Mutating a helical minibinder against a DUF2513 protein

The target was a DUF2513 domain-containing protein from Limosilactobacillus equigenerosi, possibly represented here by a single domain. The site combined a partly hydrophobic helical surface with an acidic stretch and a loop bearing a phenylalanine.

Target sequence: MKLNPDCIRDLLLRVEETTDFTTSATPSNFRPLLDKYSGNEILYHLKQCEQSGLIEIKFTAGYSFIIRDLTPAGHNFLANIRQIDNWSKIKDRAKKVGSFSLDVLKSIAVDVITKKLN

Starting binder, 66 residues in three helices: DLHDELLNYVQAGADPDEAQRKIDEVARIVEEQPERFSPLELFQVRAAIAHAQRKVRRARARRRAQ

Predicted structure:
């Protein structure tokens, strides 16, 4: 399955919205995203977020999971991609590079934000 | 890094009132010593403050709704 960068952004926003000091996110918290993405696509992209160190997640039996929070790296990445204008530029740059891997998206996001602040 | 310190603090499960005191401390540092930060560092620490503040507000609102 190819990485869908919009799914990554939507997942990180949903994790931020649904977790707090005592509340973890579970699959039911992601039902609103089923209008856009299949359950398999959501699970694939959650795995990608875990492998990139963006979320604190435990996968459990039956294709289930518990998400405690975004990591500090997850918060920093989300801050860089939150604004739609910046996100559009990041996706356009990644398309020109020919890669939508999370490592590439993270690097491009820092570069886009840095250039905008200068 | 100050933004990572704040993010680690609120991720470690600090209660909302302790988190708010940490937010206020970090915000004061940024306000009083902005020249110590690059533009990227200011963006990052302000984003961390905004996130931590949202988390505190949600936790306090949830407590009031019970």
């Amino acid at each position: 399955m190819k990485l869908n960068p919009d799914c990554i952004r939507d997942l990180l926003l949903r994790v931020e919205e649904t977790t707090d000091f005592t509340t973890s996110a579970t699959p039911s918290n992601f039902r609103p995203l089923l209008d856009k993405y299949s359950g398999n696509e959501i699970l694939y992209h959650l795995k990608q977020c875990e492998q990139s160190g963006l979320i604190e997640i435990k996968f459990t039996a039956g294709y289930s999971f518990i998400i405690r929070d975004l990591t500090p790296a997850g918060h920093n990445f989300l801050a860089n991609i939150r604004q739609i204008d910046n996100w559009s530029k990041i996706k356009d740059r990644a398309k020109k590079v020919g890669s939508f891997s999370l490592d590439v998206l993270k690097s491009i996001a820092v570069d886009v934000i840095t250039k905008k602040l200068n | 890094d100050l933004h990572d310190e704040l993010l680690n603090y609120v991720q470690a499960g600090a209660d909302p009132d302790e988190a708010q005191r940490k937010i206020d401390e970090v915000a004061r540092i940024v306000e009083e010593q902005p020249e110590r930060f690059s533009p990227l560092e200011l963006f990052q620490v302000r984003a961390a403050i905004a996130h931590a503040q949202r988390k505190v507000r949600r936790a306090r609102a949830r407590r009031r709704a019970q």

All structures and effects were computed rather than measured, by modelling each complex and comparing the predicted interfaces. Every design was judged against the template, the best design up to that point, which at first was the starting binder.

H51E, in the binder's third helix, was predicted to be severely damaging. The binder's His51 had hydrogen bonded to the target's Glu16 and His75 and lain against the latter. The mutant could not be placed reliably, but a carboxylate this close to Glu16 would probably be repelled.

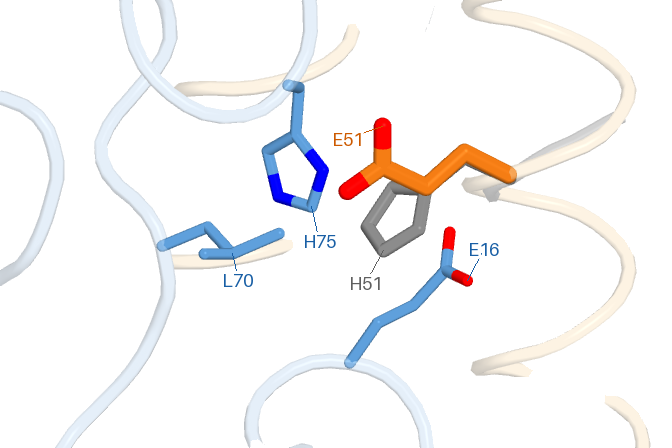
H51E overlaid on the template's pose, with the old side chain in gray, the new one in orange, and target Glu16, Leu70 and His75 in blue. Throughout, dashed lines are the polar contacts of just the one model drawn; some don't hold up in repeat predictions, and the text doesn't count them.

With L40Y, also in the third helix, predicted binding was stronger. The binder's Leu40 had only grazed the target's Ile113, Thr114 and Leu117. Tyrosine settled against target Val110 and Ile113 and hydrogen bonded to Asn80, suggesting that a ring with a polar tip suited this edge of the hydrophobic patch. Although binder Gln11 lost its hydrogen bond to the backbone of target Leu70, this design became the template.

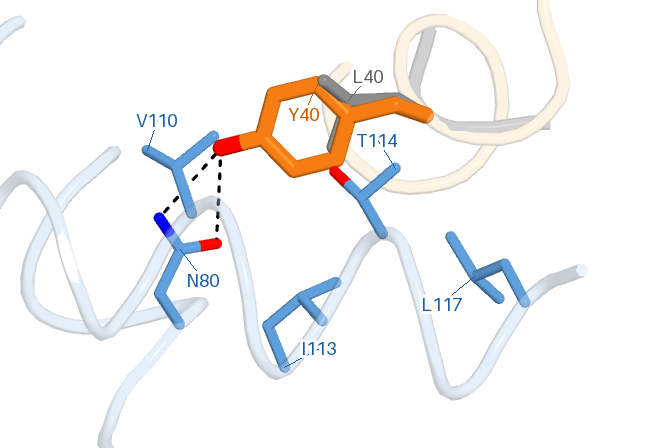
L40Y with target Asn80, Val110, Ile113, Thr114 and Leu117.

F43P came out far behind in the prediction. The ring of binder Phe43 had covered the target's Ala79, Asn80, Ile113 and Leu117, and without it no dependable binding mode emerged. Proline offers much less surface and lacks the backbone NH that a helix needs, so it may have disturbed both the contact and the third helix.

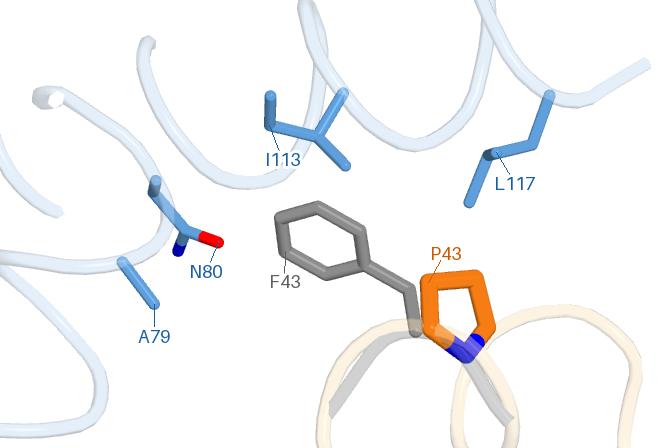
F43P overlaid on the template's pose, with target Ala79, Asn80, Ile113 and Leu117.

Q44N made a much poorer predicted binder. Binder Gln44 had brushed the target's Asn76, and the shorter asparagine brushed Asn80 instead. Such faint contacts did not explain so large an effect, though asparagine's lower helix propensity may have contributed.

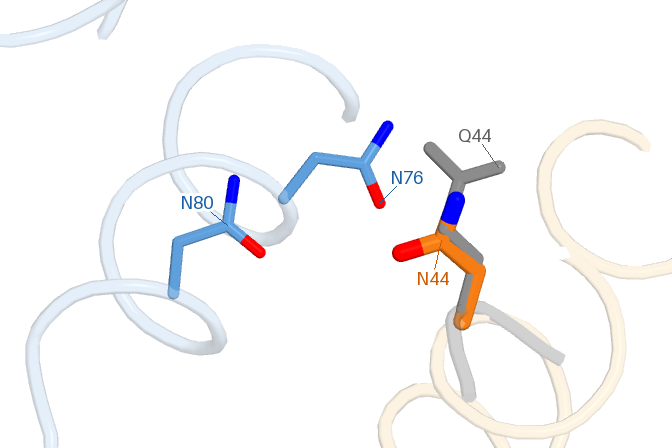
Q44N with target Asn76 and Asn80.

Predicted binding was far weaker with F43E, and the model gave no trustworthy complex. The mutation put a charge where the binder's ring had met the target's Ala79, Ile113 and Leu117. Glutamate is comfortable in a helix, so this result and the proline result together pointed to the loss of hydrophobic bulk as a shared cause.

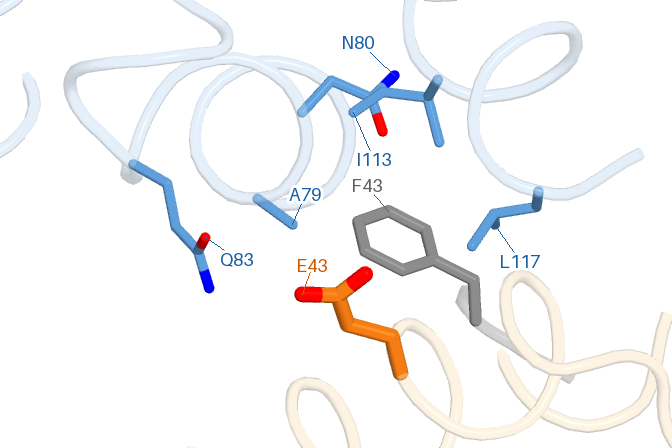
F43E with target Ala79, Asn80, Gln83, Ile113 and Leu117.

R54V ranked lower than the template. Binder Arg54, in the third helix, had formed a salt bridge with the target's Glu16 while lying near the like charge of target Arg82. Valine made no lasting contact, and binder Pro16, in the second helix, also came away from target Phe21. The salt bridge was apparently worth more than any relief from repulsion.

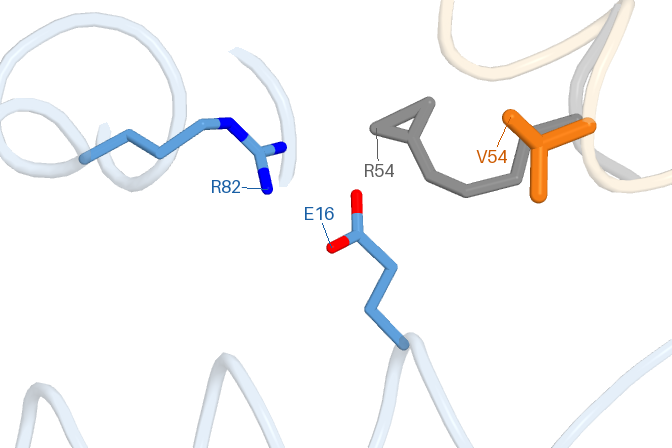
R54V with target Glu16 and Arg82.

K55R was predicted to be highly damaging. Binder Lys55, in the third helix, had run along the target's Asp20 and Phe21 and paired its charge with Asp69. Arginine kept that charge, yet the mutant's position on the target was uncertain. Its broad guanidinium group may not have fitted the space that held lysine's compact tip.

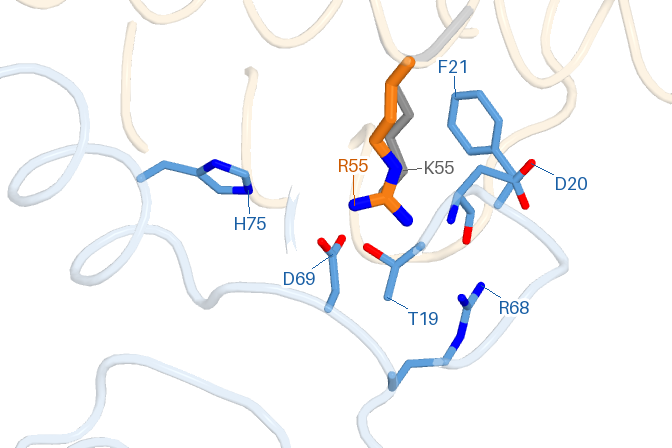
K55R overlaid on the template's pose, with target Thr19, Asp20, Phe21, Arg68, Asp69 and His75.

H51E, now made on the template carrying Tyr40, ranked far lower. As before, it removed the binder histidine's hydrogen bonds to target Glu16 and His75 and left no reliable complex. The added tyrosine evidently could not offset an acid placed next to Glu16.

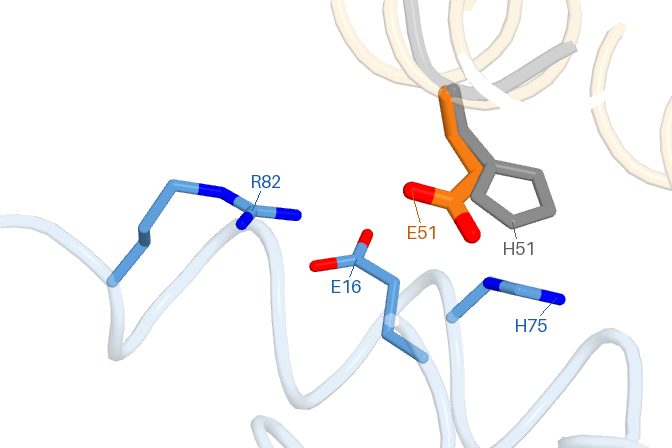
H51E overlaid on the template's pose, with target Glu16, His75 and Arg82.

For K55F, predicted binding was much weaker, with no convincing placement of the binder. A ring might in principle have lain against the target's Phe21, but it could not replace the lysine's salt bridge to target Asp69. Taken with the arginine result, this suggested that the position needed a slender shape, probably along with the positive charge.

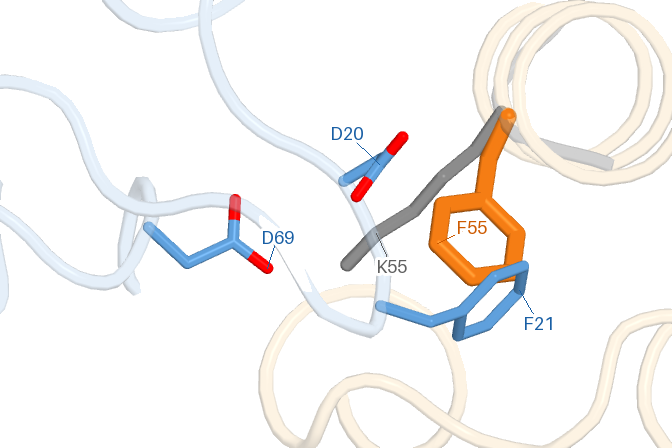
K55F overlaid on the template's pose, with target Asp20, Phe21 and Asp69.

Y40R was a poorer predicted binder. The tyrosine's hydrogen bond to target Asn80 and its contacts with Val110 and Ile113 gave way to an arginine resting on Leu117. Binder Phe43 also lost touch with Asn80, while binder Ala59 gained contact with target Asp20. Like the original leucine, arginine seemed unable to engage the polar and nonpolar sides of this spot together.

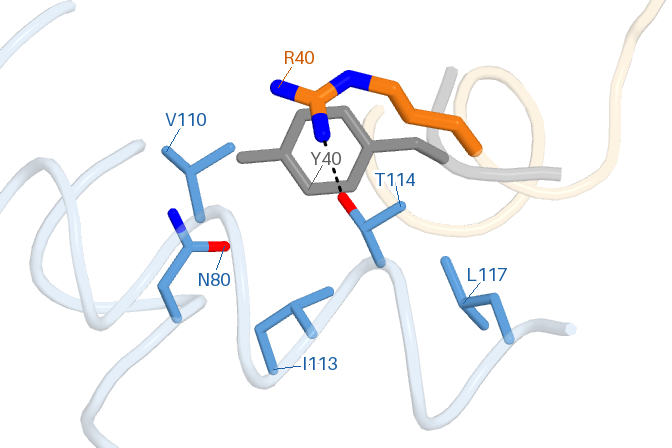
Y40R with target Asn80, Val110, Ile113, Thr114 and Leu117.

P39V came out behind in the prediction. In the template, binder Pro39 had only skimmed the target's Leu117, whereas valine made fuller contact with it, so the contacts did not account for the decline. Proline often suits the beginning of a helix, and here it may have helped to shape the start of the third.

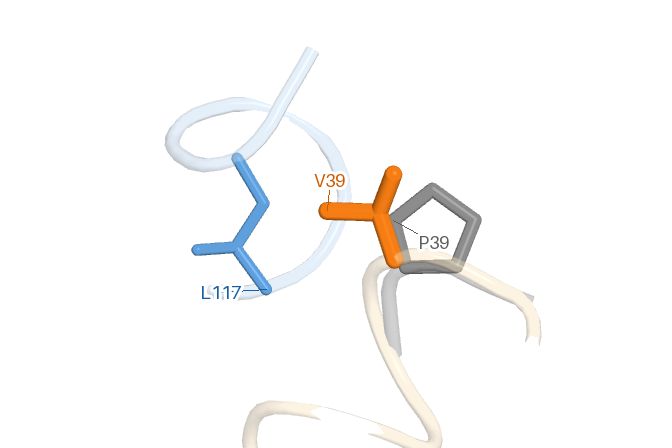
P39V with target Leu117.

R58K was predicted to be tolerated, ranking about level with the template. Binder Arg58, late in the third helix, had lain against the target's Glu17 and hydrogen bonded to its backbone. Lysine kept that bond, added one to the backbone of Thr19 and leaned on Asp20, while binder His51 lost its bond to target Glu16. Either long, basic donor appeared to serve, and the template kept arginine.

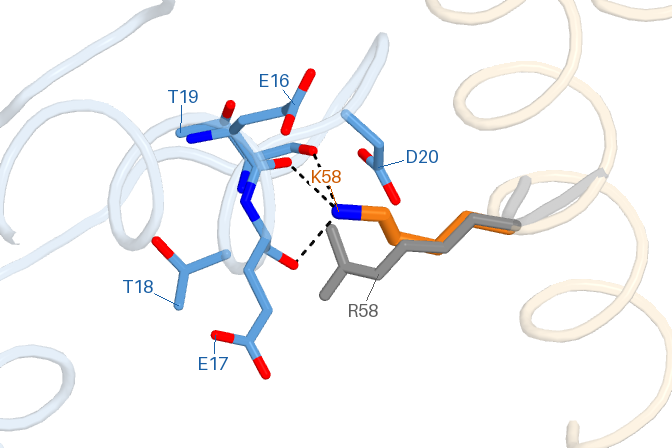
R58K with target Glu16, Glu17, Thr18, Thr19 and Asp20.

H51S was predicted to be strongly advantageous. Serine gave up the histidine's hydrogen bonds to target Glu16 and His75 and made only glancing contact with them and with Arg82. The gains lay further along the helix: binder Arg58 met target Glu16, binder Ala59 met target Asp20, and binder Arg62 took over from Arg58 in bonding to the backbone of target Glu17. A small, neutral residue may have let the helix seat better, without the repulsion suspected for glutamate. This design became the template, carrying L40Y+H51S.

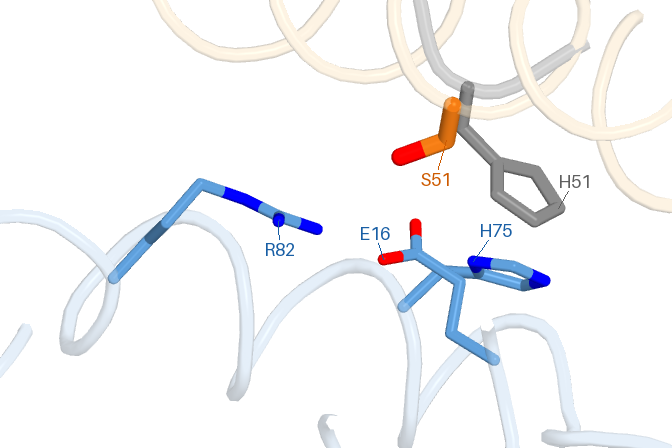
H51S with target Glu16, His75 and Arg82.

L7S, in the binder's first helix, ranked far lower. Leucine had spanned the target's Pro72 and His75, but serine reached only Pro72. Binder Ser51 gained a hydrogen bond to target Glu16, yet binder Arg58 slipped off Glu16, and binder Arg62 lost its bond to the Glu17 backbone and its close fit against Asp20. The leucine's nonpolar bulk probably helped to position the whole binder.

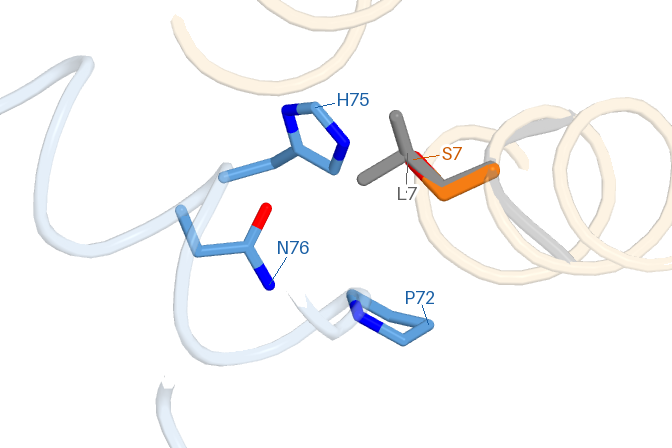
L7S with target Pro72, His75 and Asn76.

With R62M, predicted binding was far weaker. Binder Arg62, near the end of the third helix, had hydrogen bonded to the backbones of target Glu17 and Thr19, lain against Asp20 and Thr23, and formed a salt bridge with Asp20. Methionine, long but uncharged and without a side-chain donor, merely grazed Asp20. Binder Arg58 and Ala59 also lost contact with target Glu16 and Asp20, respectively, as though the end of the helix had lost its anchor.

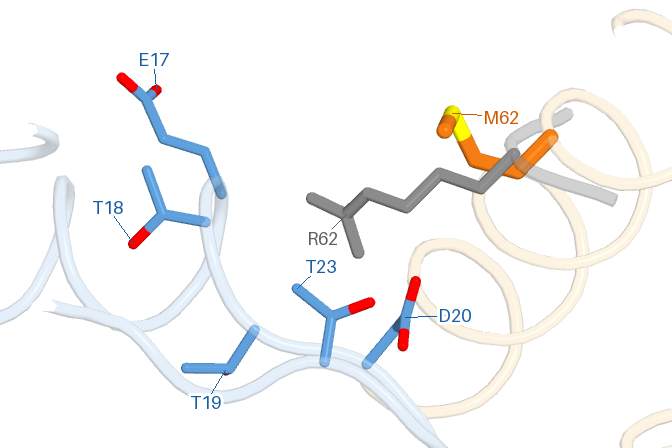
R62M with target Glu17, Thr18, Thr19, Asp20 and Thr23.

N8I, in the first helix, came out behind in the prediction. Both asparagine and isoleucine had only marginal contact with the target's Pro72, so the local contacts offered no explanation. Further away, binder Ser51 and Arg58 gained hydrogen bonds to target Glu16 and the Glu17 backbone, respectively. However, Arg58 no longer lay against Glu16, and binder Arg62 loosened at Glu17 and Asp20, much as with L7S.

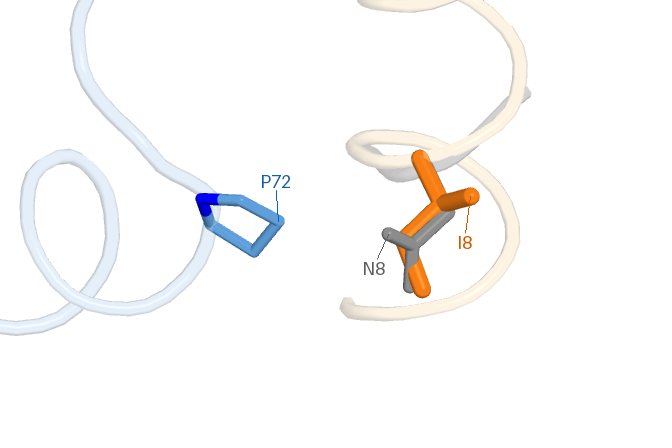
N8I with target Pro72.

Q11I gave a poorer predicted binder. In this template, binder Gln11 of the first helix had hydrogen bonded to the target's Glu56. Isoleucine instead lay against target Asp69, Thr71 and Pro72, with a backbone hydrogen bond to Arg68. Binder His3 reached target Pro72 and Asn76, and binder Tyr40 bonded to Asn76, but the binder's Asp4, Phe43 and Arg58 lost their links to target Asn76, Asn80 and Glu16, respectively. The new contacts seemed to come at the price of a less favorable seating.

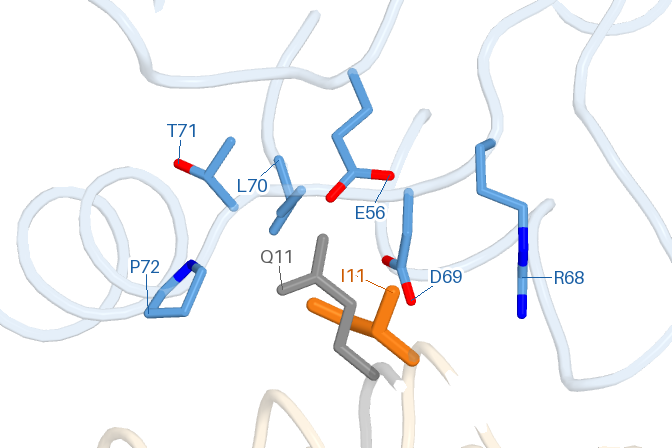
Q11I with target Glu56, Arg68, Asp69, Leu70, Thr71 and Pro72.

R62Y was predicted to be severely damaging. Tyrosine kept no stable contact with the target, so the arginine's salt bridge and backbone bonds were gone. Binder Arg58 lost its hold on target Glu16 and the Thr19 backbone, and binder Ala59 left target Asp20. As with methionine, size alone apparently could not replace a charged donor at this acidic loop.

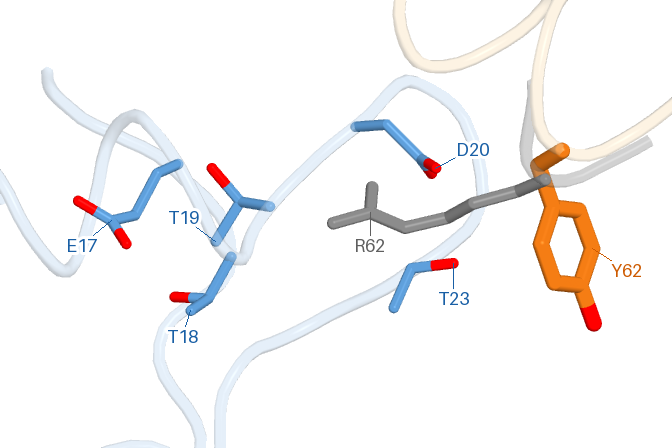
R62Y with target Glu17, Thr18, Thr19, Asp20 and Thr23.

The best design overall was L40Y+H51S, which ranked far higher than the starting binder and had a confidently predicted interface.

Final sequence: DLHDELLNYVQAGADPDEAQRKIDEVARIVEEQPERFSPYELFQVRAAIASAQRKVRRARARRRAQ

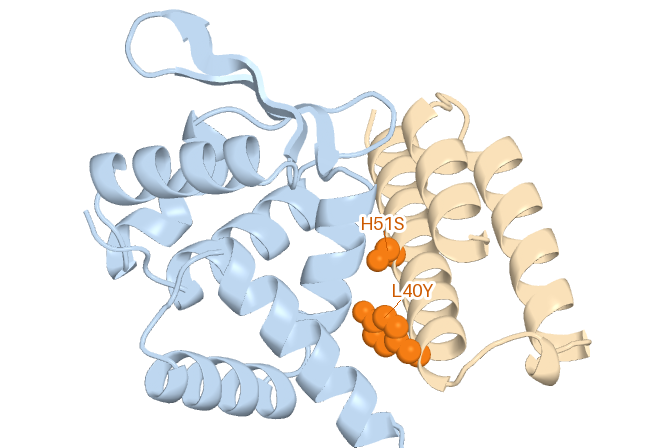
The final complex, with the target in pale blue, the binder in pale orange, and the side chains that differ from the start as orange spheres.

For this target, the predictions favored a binder anchored at both ends of its third helix. At the hydrophobic end, they favored binder Phe43 over target Ala79, Ile113 and Leu117, with binder Tyr40 covering target Val110 and Ile113 and bonding to Asn80. At the acidic end, they favored long, basic binder side chains: Arg54 for target Glu16, Lys55 for Asp69, arginine or lysine at position 58 for the backbone around Glu17, and Arg62 for Asp20 and the neighboring backbone. Between these, a small, neutral serine was preferred at binder position 51.

In the first helix, the predictions favored binder Leu7 against target Pro72 and His75, and glutamine over isoleucine at position 11. The binder's Val10, Pro16, Ala19, Val56 and Ala59 formed a nonpolar seat for target Phe21, though they were never mutated. The predictions argued against an acid at binder position 43 or 51, proline at 43, bulkier replacements for Lys55, and uncharged residues at 54 or 62. They also favored keeping the binder's Asn8, Pro39 and Gln44, where the tested replacements ranked lower even though the original residues made little direct contact.